# Optimizing a nanobody against an ArsR-type HTH protein, substitution by substitution

The target is an HTH arsR-type domain-containing protein from Eubacteriales; proteins of this family are typically DNA-binding transcriptional regulators. The binder is a nanobody of 122 residues. Both structures and outcomes here are computed, not measured: every effect reported below rests on an interface score from a structure prediction model.

Target sequence: MEHITYESLKKAEVIFRALADQTRLRIVRILFLGGESTVCELVDALQVPQYSVSRHLSILRHANIVNERREGAWRYYSALVKSESFAGKLLTIIGANLSEEQLELDLEMYKKRLSLRVDGKCVIGTDT

Starting nanobody: EVQLQASGGGLVQAGGSLRLSCAASGSNFRIIYMAWYRQSPGKERELVAKSAGGYTRYADSVKGRFTISNDAAKNTVDLQMNSLKPEDTAVYYCNAFVLRFDGGYIRPLGVWGQGTQVTVSS

In silico complex, binder last:
């Protein structure tokens, strides 16, 4: 698989605009470091209202930073990761080069929330 | 692969001090955080201290007595344990969360070291 990609100025602008928000940086960091998540798991980890998490995920999806899949009644979101893509390099920086108490609390709360899964699947959360 | 090697445990009198050290080794990785956990018989493993870049966090039971420090150049984390109490007796585990770069992919990975026994006698 090709490891090096180049991005157009237009696509780079879209990506930077999507990442220019503290809540979206926190969401992306959880998805990149912690793995695939549902909206309710992100709500619990971040302590951010569901409507806000859903809106931010939509913005990130339209910028091709996160992906969505359905399984049963649940929608799962994941970070798109390619180690040498333009976006992949940004996610690496977001994951490894930010240091702040809130970010570590995000990961801790996320890990606690994951313990509620049964057979690796979400069973507690929203009605969808 | 990334491996963690812990050292520095042992037997010490109450009120004494010990310094634990943990080194991460391997290729093509970046440390997100390193931490020390401990486990006493019959209890669950608990966080003792965590070092994530410039951020540190301590369990309430060890604040003011334990200090975590890191050396990014050596990929090491140390735990200086002062004013030790019999309640600090446990197996201490080093933990690291890393990004591993392998075959053009980035993979987040949690790694655990072997436990080292700390025994505090009264």
């Amino acid at each position: 698989m090709e490891h090096i990609t180049y991005e157009s100025l237009k696509k780079a602008e879209v990506i930077f605009r999507a990442l220019a928000d503290q809540t979206r940086l926190r969401i992306v960091r959880i998805l990149f470091l912690g793995g695939e998540s549902t909206v309710c798991e992100l709500v619990d980890a971040l302590q951010v209202p569901q409507y806000s998490v859903s809106r931010h995920l939509s913005i990130l999806r339209h910028a091709n930073i996160v992906n969505e899949r359905r399984e049963g009644a649940w929608r799962y979101y994941s970070a798109l990761v390619k180690s040498e893509s333009f976006a992949g390099k940004l996610l690496t920086i977001i994951g490894a080069n930010l240091s702040e108490e809130q970010l570590e609390l995000d990961l801790e709360m996320y890990k606690k929330r994951l313990s509620l899964r049964v057979d690796g699947k979400c069973v507690i959360g929203t009605d969808t | 692969e990334v491996q963690l090697q812990a050292s520095g445990g042992g037997l010490v009198q109450a009120g004494g001090s010990l310094r634990l050290s943990c080194a991460a080794s391997g290729s093509n990785f970046r440390i997100i955080y390193m931490a020390w956990y401990r486990q006493s018989p019959g209890k669950e493993r608990e966080l003792v201290a965590k070092s994530a870049g410039g951020y540190t966090r301590y369990a309430d039971s060890v604040k003011g007595r334990f200090t975590i420090s890191n050396d990014a150049a050596k990929n090491t984390v140390d735990l200086q344990m002062n004013s030790l109490k019999p309640e600090d007796t446990a197996v201490y585990y080093c933990n690291a969360f890393v990004l591993r770069f392998d075959g053009g992919y980035i993979r987040p990975l949690g790694v655990w070291g072997q436990g080292t026994q700390v025994t505090v006698s009264s």

The target site combines three surfaces. Phe32, Leu33, Thr92 and Ala96 form a largely nonpolar helical patch. Glu101, Glu104 and Glu108 make a nearby stretch acidic, with Lys111 beyond them. Two loops, around Ser83 and Ser99, complete it.

In the starting model, the binder's CDR3 residues Phe97, Leu99, Ile106 and Pro108 covered the nonpolar patch. Lys50 and Arg57 in CDR2 formed salt bridges with the target's glutamates, while Tyr55 lay against Glu101 and Glu104. This was the first baseline.

## G53L/Y55H/I106T

Relative to the baseline, G53L/Y55H/I106T was predicted to make the nanobody a poorer binder of the target, so the baseline stayed. In CDR2, Tyr55 had packed on target Glu101 and Glu104; His55 made only slight contact with Ser99 and Glu101. Leu53 gained packing on Asn97, while Thr106 in CDR3 kept Phe32 but lost Ser83. The smaller histidine ring probably covered less of the acidic helix, though the three substitutions were not separated.

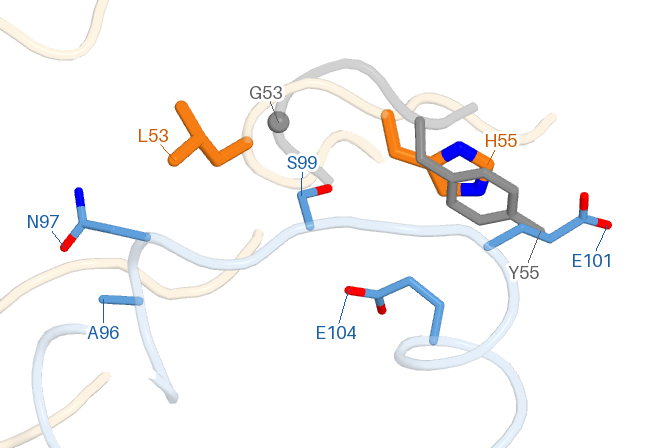
Close-up of Y55H and G53L, with old side chains gray, new ones orange and the target's Ala96, Asn97, Ser99, Glu101 and Glu104 blue. These views use one predicted model apiece and draw its polar contacts as dashes; only those that persist from model to model count as bonds in the text.

## Y55P/F97N

Put simply, Y55P/F97N was predicted to make this nanobody stick to the target much less tightly, and it was dropped. Tyr55 had packed on target Glu101 and Glu104, and Phe97 in CDR3 on Leu33. The model could not place the variant reliably, so its new contacts can't be read. A plausible reason is that both aromatic rings were lost at once; which loss mattered more is unknown.

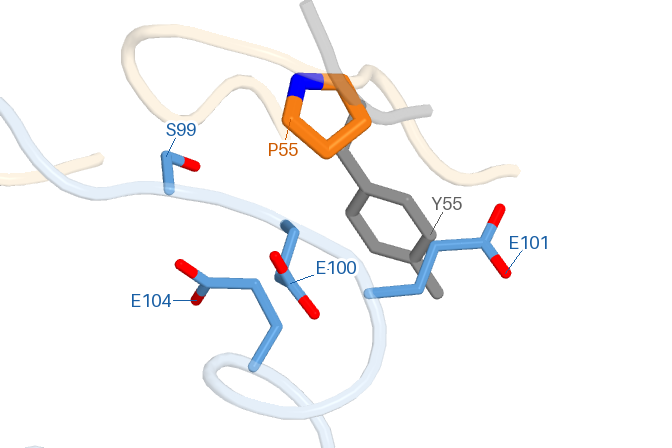
Close-up of Y55P with the target's Ser99, Glu100, Glu101 and Glu104.

## G54P/F97Y/G103N

Predicted binding to the target after G54P/F97Y/G103N was unchanged, tentatively, and the baseline was kept. Tyr97 still packed on target Leu33, reached Leu107 and Lys111, and its side chain hydrogen-bonded to the backbone of Leu33. In CDR2, Pro54 replaced a backbone hydrogen bond to Ser99 with packing on that residue. Position 103 had no steady target contact either way. Tyrosine probably served at 97 because it keeps the aromatic ring.

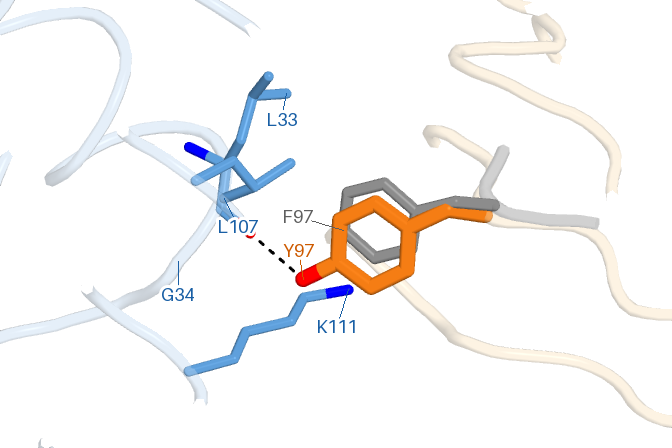
Close-up of F97Y with the target's Leu33, Gly34, Leu107 and Lys111.

## R30K/I32V/D102E

Engineered into the baseline, R30K/I32V/D102E was predicted to tighten binding to the target, and the variant became the new baseline. In CDR1, Arg30 had hydrogen-bonded to target Asn97, whereas Lys30 packed on Ala96. Val32 kept Leu33 but lost Ala96. Residue 102 in CDR3 had no steady contact before or after. All three substitutions preserved the character of the side chain, but the contacts don't explain the gain.

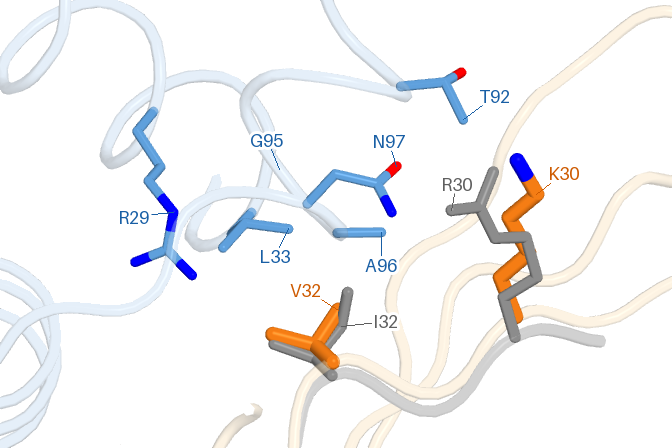
Close-up of I32V and R30K with the target's Arg29, Leu33, Thr92, Gly95, Ala96 and Asn97.

## A52G/G54D/G104R

With A52G/G54D/G104R introduced, the nanobody was expected to bind the target less strongly, so the baseline held. In CDR2, residue 52 kept its backbone hydrogen bond to target Ser99 but lost its packing on Glu104. Asp54 and Arg104 retained the backbone hydrogen bonds of the glycines they replaced, to Ser99 and Ser83 respectively. Losing alanine's methyl group may have contributed, but the variant doesn't isolate it.

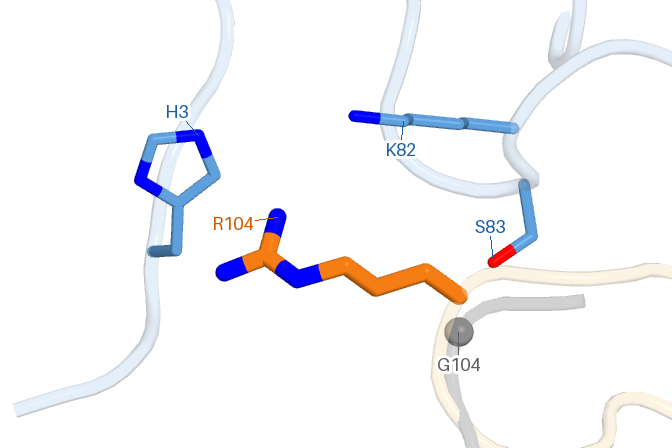
Close-up of G104R with the target's His3, Lys82 and Ser83.

## V32I/G104D/G110D

The V32I/G104D/G110D change was predicted to be neutral for binding, and the baseline was not replaced. Ile32 regained packing on target Ala96 alongside Leu33. Asp110, in CDR3, formed a salt bridge with Lys111, where glycine had made no steady contact. Asp104 kept one backbone hydrogen bond with Ser83 but lost another, and Tyr55 lost its contact with Glu100. These gains and losses may have offset one another.

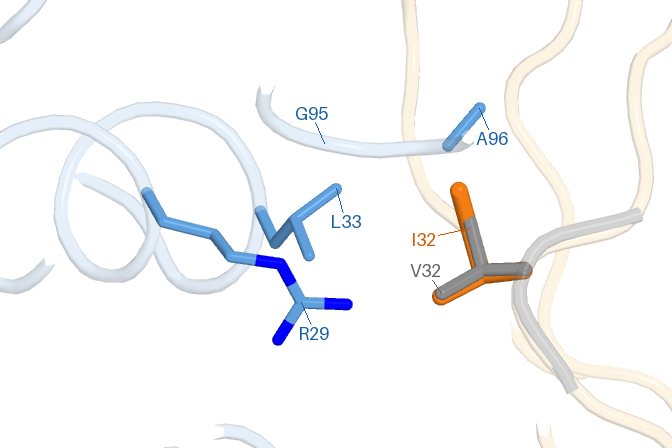
Close-up of V32I with the target's Arg29, Leu33, Gly95 and Ala96.

## G53S/L99F/P108Y

Relative to the baseline, G53S/L99F/P108Y was predicted to make the nanobody a far poorer binder of the target, and it was discarded. Before the change, Leu99 packed on target Phe32 and Thr92, Pro108 packed on Leu33, and Gly53 made only slight contact with Ser99. No dependable placement emerged afterward. The two larger aromatic side chains in CDR3 may have been too bulky for the nonpolar patch, but the variant can't say which one.

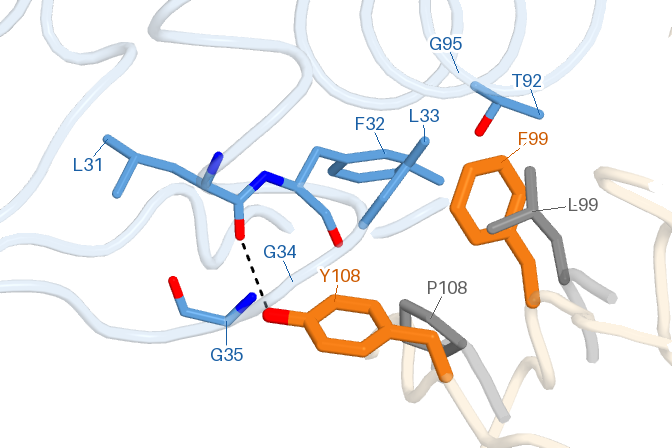
Close-up of L99F and P108Y with the target's Leu31, Phe32, Leu33, Gly34, Gly35, Thr92 and Gly95.

## I31R/Y55R

Put simply, I31R/Y55R was predicted to make this nanobody stick to the target less tightly, so the baseline remained. Arg55 formed a salt bridge with target Glu101 and packed on Ser99 and Glu100. However, packing on Glu104 disappeared, as did Lys50's salt bridge with Glu104. Arg31 in CDR1 touched Ala96 only lightly, as isoleucine had. One new charge pair apparently did not compensate for the contacts lost around it.

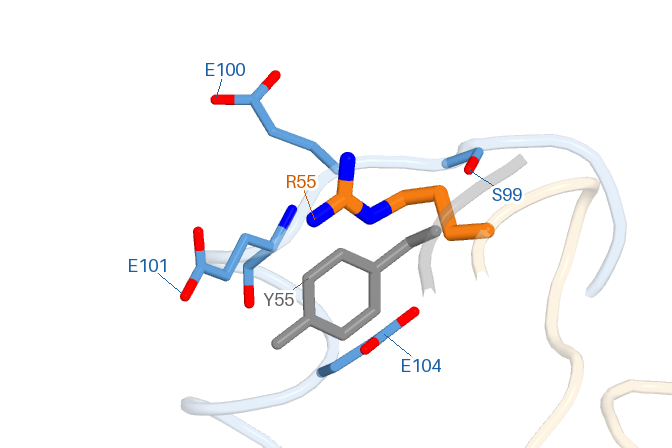
Close-up of Y55R with the target's Ser99, Glu100, Glu101 and Glu104.

## G53T/F97Q/P108F

Predicted binding to the target after G53T/F97Q/P108F was sharply reduced, tentatively, and the baseline stood. Phe97 and Pro108 had both packed on target Leu33, with Gly53 only grazing Ser99. The variant's pose was too uncertain to show what replaced those contacts. Polar glutamine is a poor match for nonpolar Leu33, which may explain part of the loss; the other two substitutions can't be excluded.

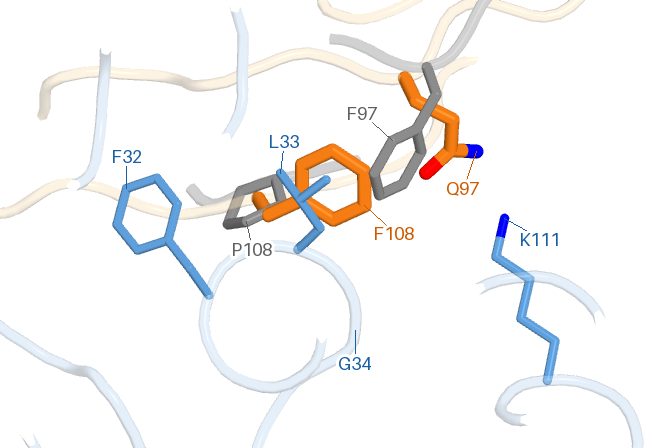
Close-up of P108F and F97Q with the target's Phe32, Leu33, Gly34 and Lys111.

## Y55N/R57Y/L99A

Engineered into the baseline, Y55N/R57Y/L99A was predicted to loosen binding to the target severely, and it was not carried forward. Tyr55 had packed on target Glu100, Glu101 and Glu104, Arg57 had formed a salt bridge with Glu108, and Leu99 had covered Phe32 and Thr92. The model gave no trustworthy new arrangement. Tyrosine can't replace arginine's positive charge opposite Glu108, a likely contributor among three simultaneous losses.

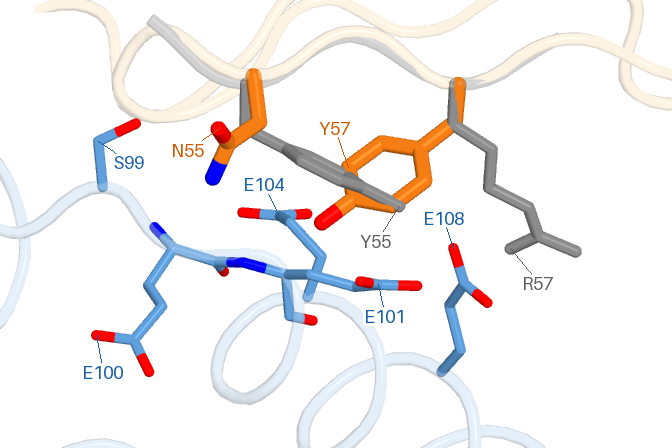
Close-up of Y55N and R57Y, laid onto the earlier design's pose, with the target's Ser99, Glu100, Glu101, Glu104 and Glu108.

## G53P/G104Q

With G53P/G104Q introduced, the nanobody was expected to bind the target less strongly, leaving the baseline in place. Pro53 gained packing and a backbone hydrogen bond at target Ser99, but residues 52, 54 and 55 all lost theirs to the same serine. Gln104 kept its backbone hydrogen bonds with Ser83. Rigid proline may have disturbed the CDR2 loop, although G104Q was not tested separately.

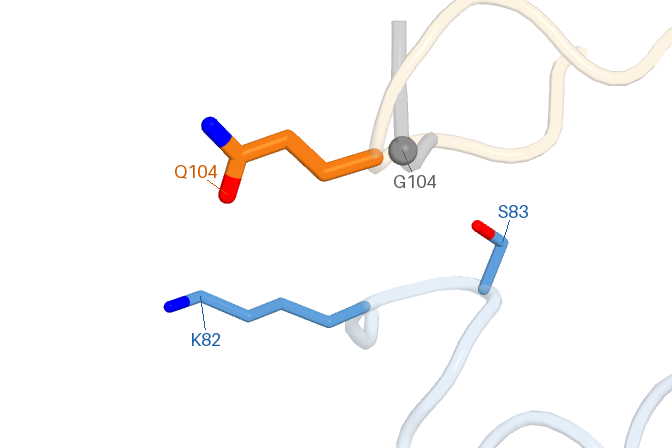
Close-up of G104Q with the target's Lys82 and Ser83.

## I31V/G110D

The I31V/G110D change was predicted to help binding, and the variant became the new baseline. Val31 touched target Ala96 as lightly as isoleucine had. Asp110 formed a salt bridge with Lys111, where glycine had offered nothing, while Val32 and Phe97 gained packing on Ala96 and Leu107. The opposite charges at Asp110 and Lys111 are the likeliest reason, though the pair was tested together.

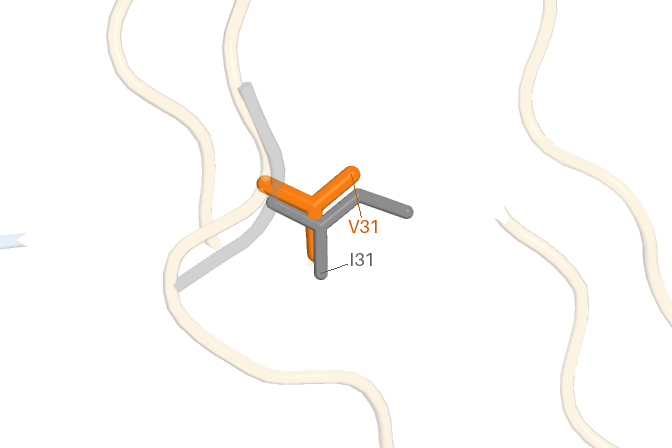
Close-up of I31V; no target residue is close enough to be drawn.

## L99I/G104R/D110S

Relative to the baseline, L99I/G104R/D110S was predicted to make the nanobody a poorer binder of the target, so it was set aside. Ile99 still packed on target Phe32 and Thr92 and added Leu33. Ser110 lost the salt bridge with Lys111, and Arg104 brought a positive charge close to Lys82 while keeping its backbone bonds to Ser83. Less favorable charge pairing with the two lysines may account for the drop.

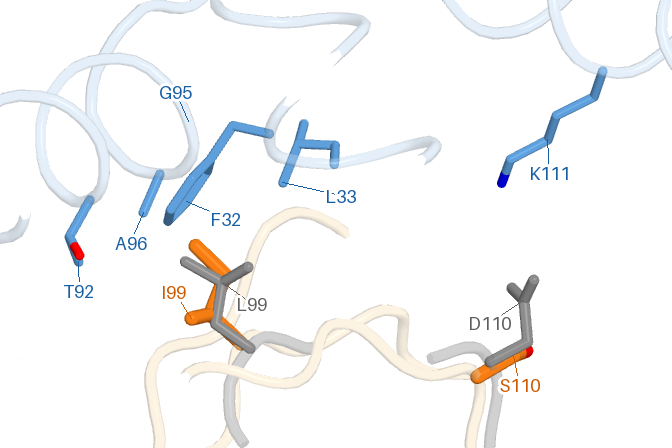
Close-up of L99I and D110S with the target's Phe32, Leu33, Thr92, Gly95, Ala96 and Lys111.

## Y55R/L99D/G104V

Put simply, Y55R/L99D/G104V was predicted to make this nanobody stick to the target much less tightly, and the baseline was retained. Tyr55 had packed on target Glu101 and Glu104, Leu99 on Phe32 and Thr92, and Gly104 had a backbone hydrogen bond with Ser83. The new pose was unreliable. A charged aspartate facing Phe32 is a plausible culprit, but not an isolated one.

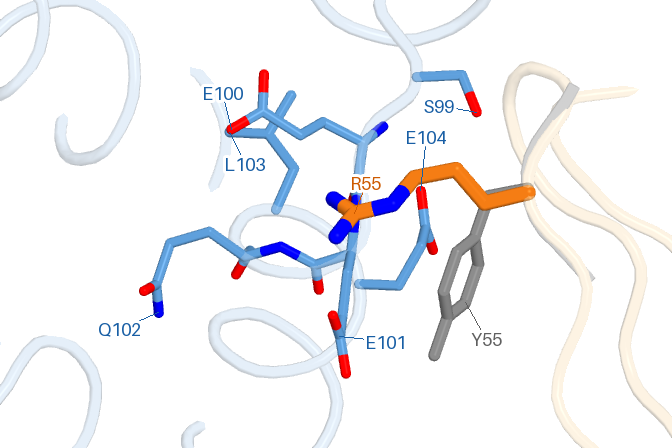
Close-up of Y55R, laid onto the earlier design's pose, with the target's Ser99, Glu100, Glu101, Gln102, Leu103 and Glu104.

## T56K/R100L/G104D

Predicted binding to the target after T56K/R100L/G104D was improved, tentatively, and the variant became the baseline. Asp104 kept the backbone hydrogen bond with target Ser83, and neighboring Gly103 gained one. Lys56 in CDR2 and Leu100 in CDR3 made no steady target contact, like the residues they replaced. Aspartate's negative charge may suit the area near Lys82, but the contacts don't settle the cause.

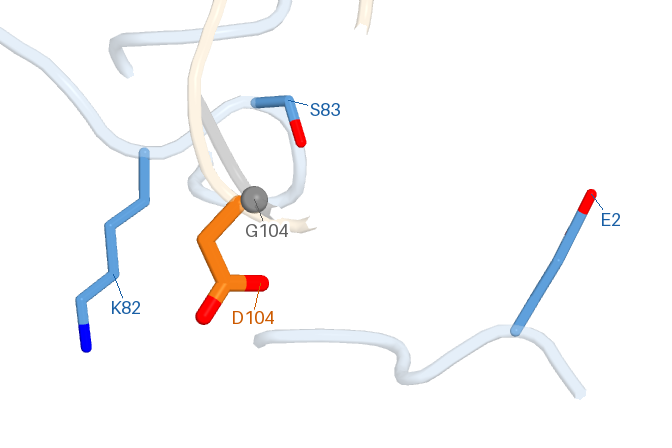
Close-up of G104D with the target's Glu2, Lys82 and Ser83.

This last variant was the best overall, predicted to bind far more strongly than the starting nanobody.

Final nanobody: EVQLQASGGGLVQAGGSLRLSCAASGSNFKVVYMAWYRQSPGKERELVAKSAGGYKRYADSVKGRFTISNDAAKNTVDLQMNSLKPEDTAVYYCNAFVLLFEGDYIRPLDVWGQGTQVTVSS

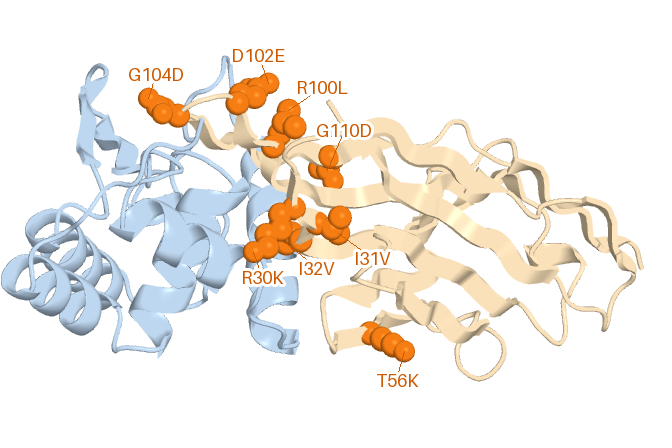
The whole final complex, with the target pale blue, the binder pale orange and the side chains that differ from the start shown as orange spheres.

## What this target wants from a binder

The predictions favor a nonpolar CDR3 surface against the target's Phe32, Leu33 and Thr92. Position 97 wants an aromatic ring: phenylalanine and tyrosine both served, while variants with asparagine or glutamine fell sharply. Leucine at 99 and proline at 108 are the safest choices, since every variant replacing either one lost ground, always alongside other substitutions.

Against the glutamates, the predictions favor keeping Lys50 and Arg57 for charge and Tyr55 for packing. Histidine, proline, arginine and asparagine at 55 all appeared in losing variants, even when arginine gained a salt bridge. Gly53 is also best left alone, although its replacements were never tested singly.

Near the target's lysines, negative charge looks preferable. Asp110 can pair with Lys111, and Asp104 was tolerated in one variant and present in a better one, whereas arginine, glutamine and valine at 104 appeared only in losing variants. In CDR1, small nonpolar residues at 31 and 32 and a lysine at 30 fit the best design, but their individual contributions remain open.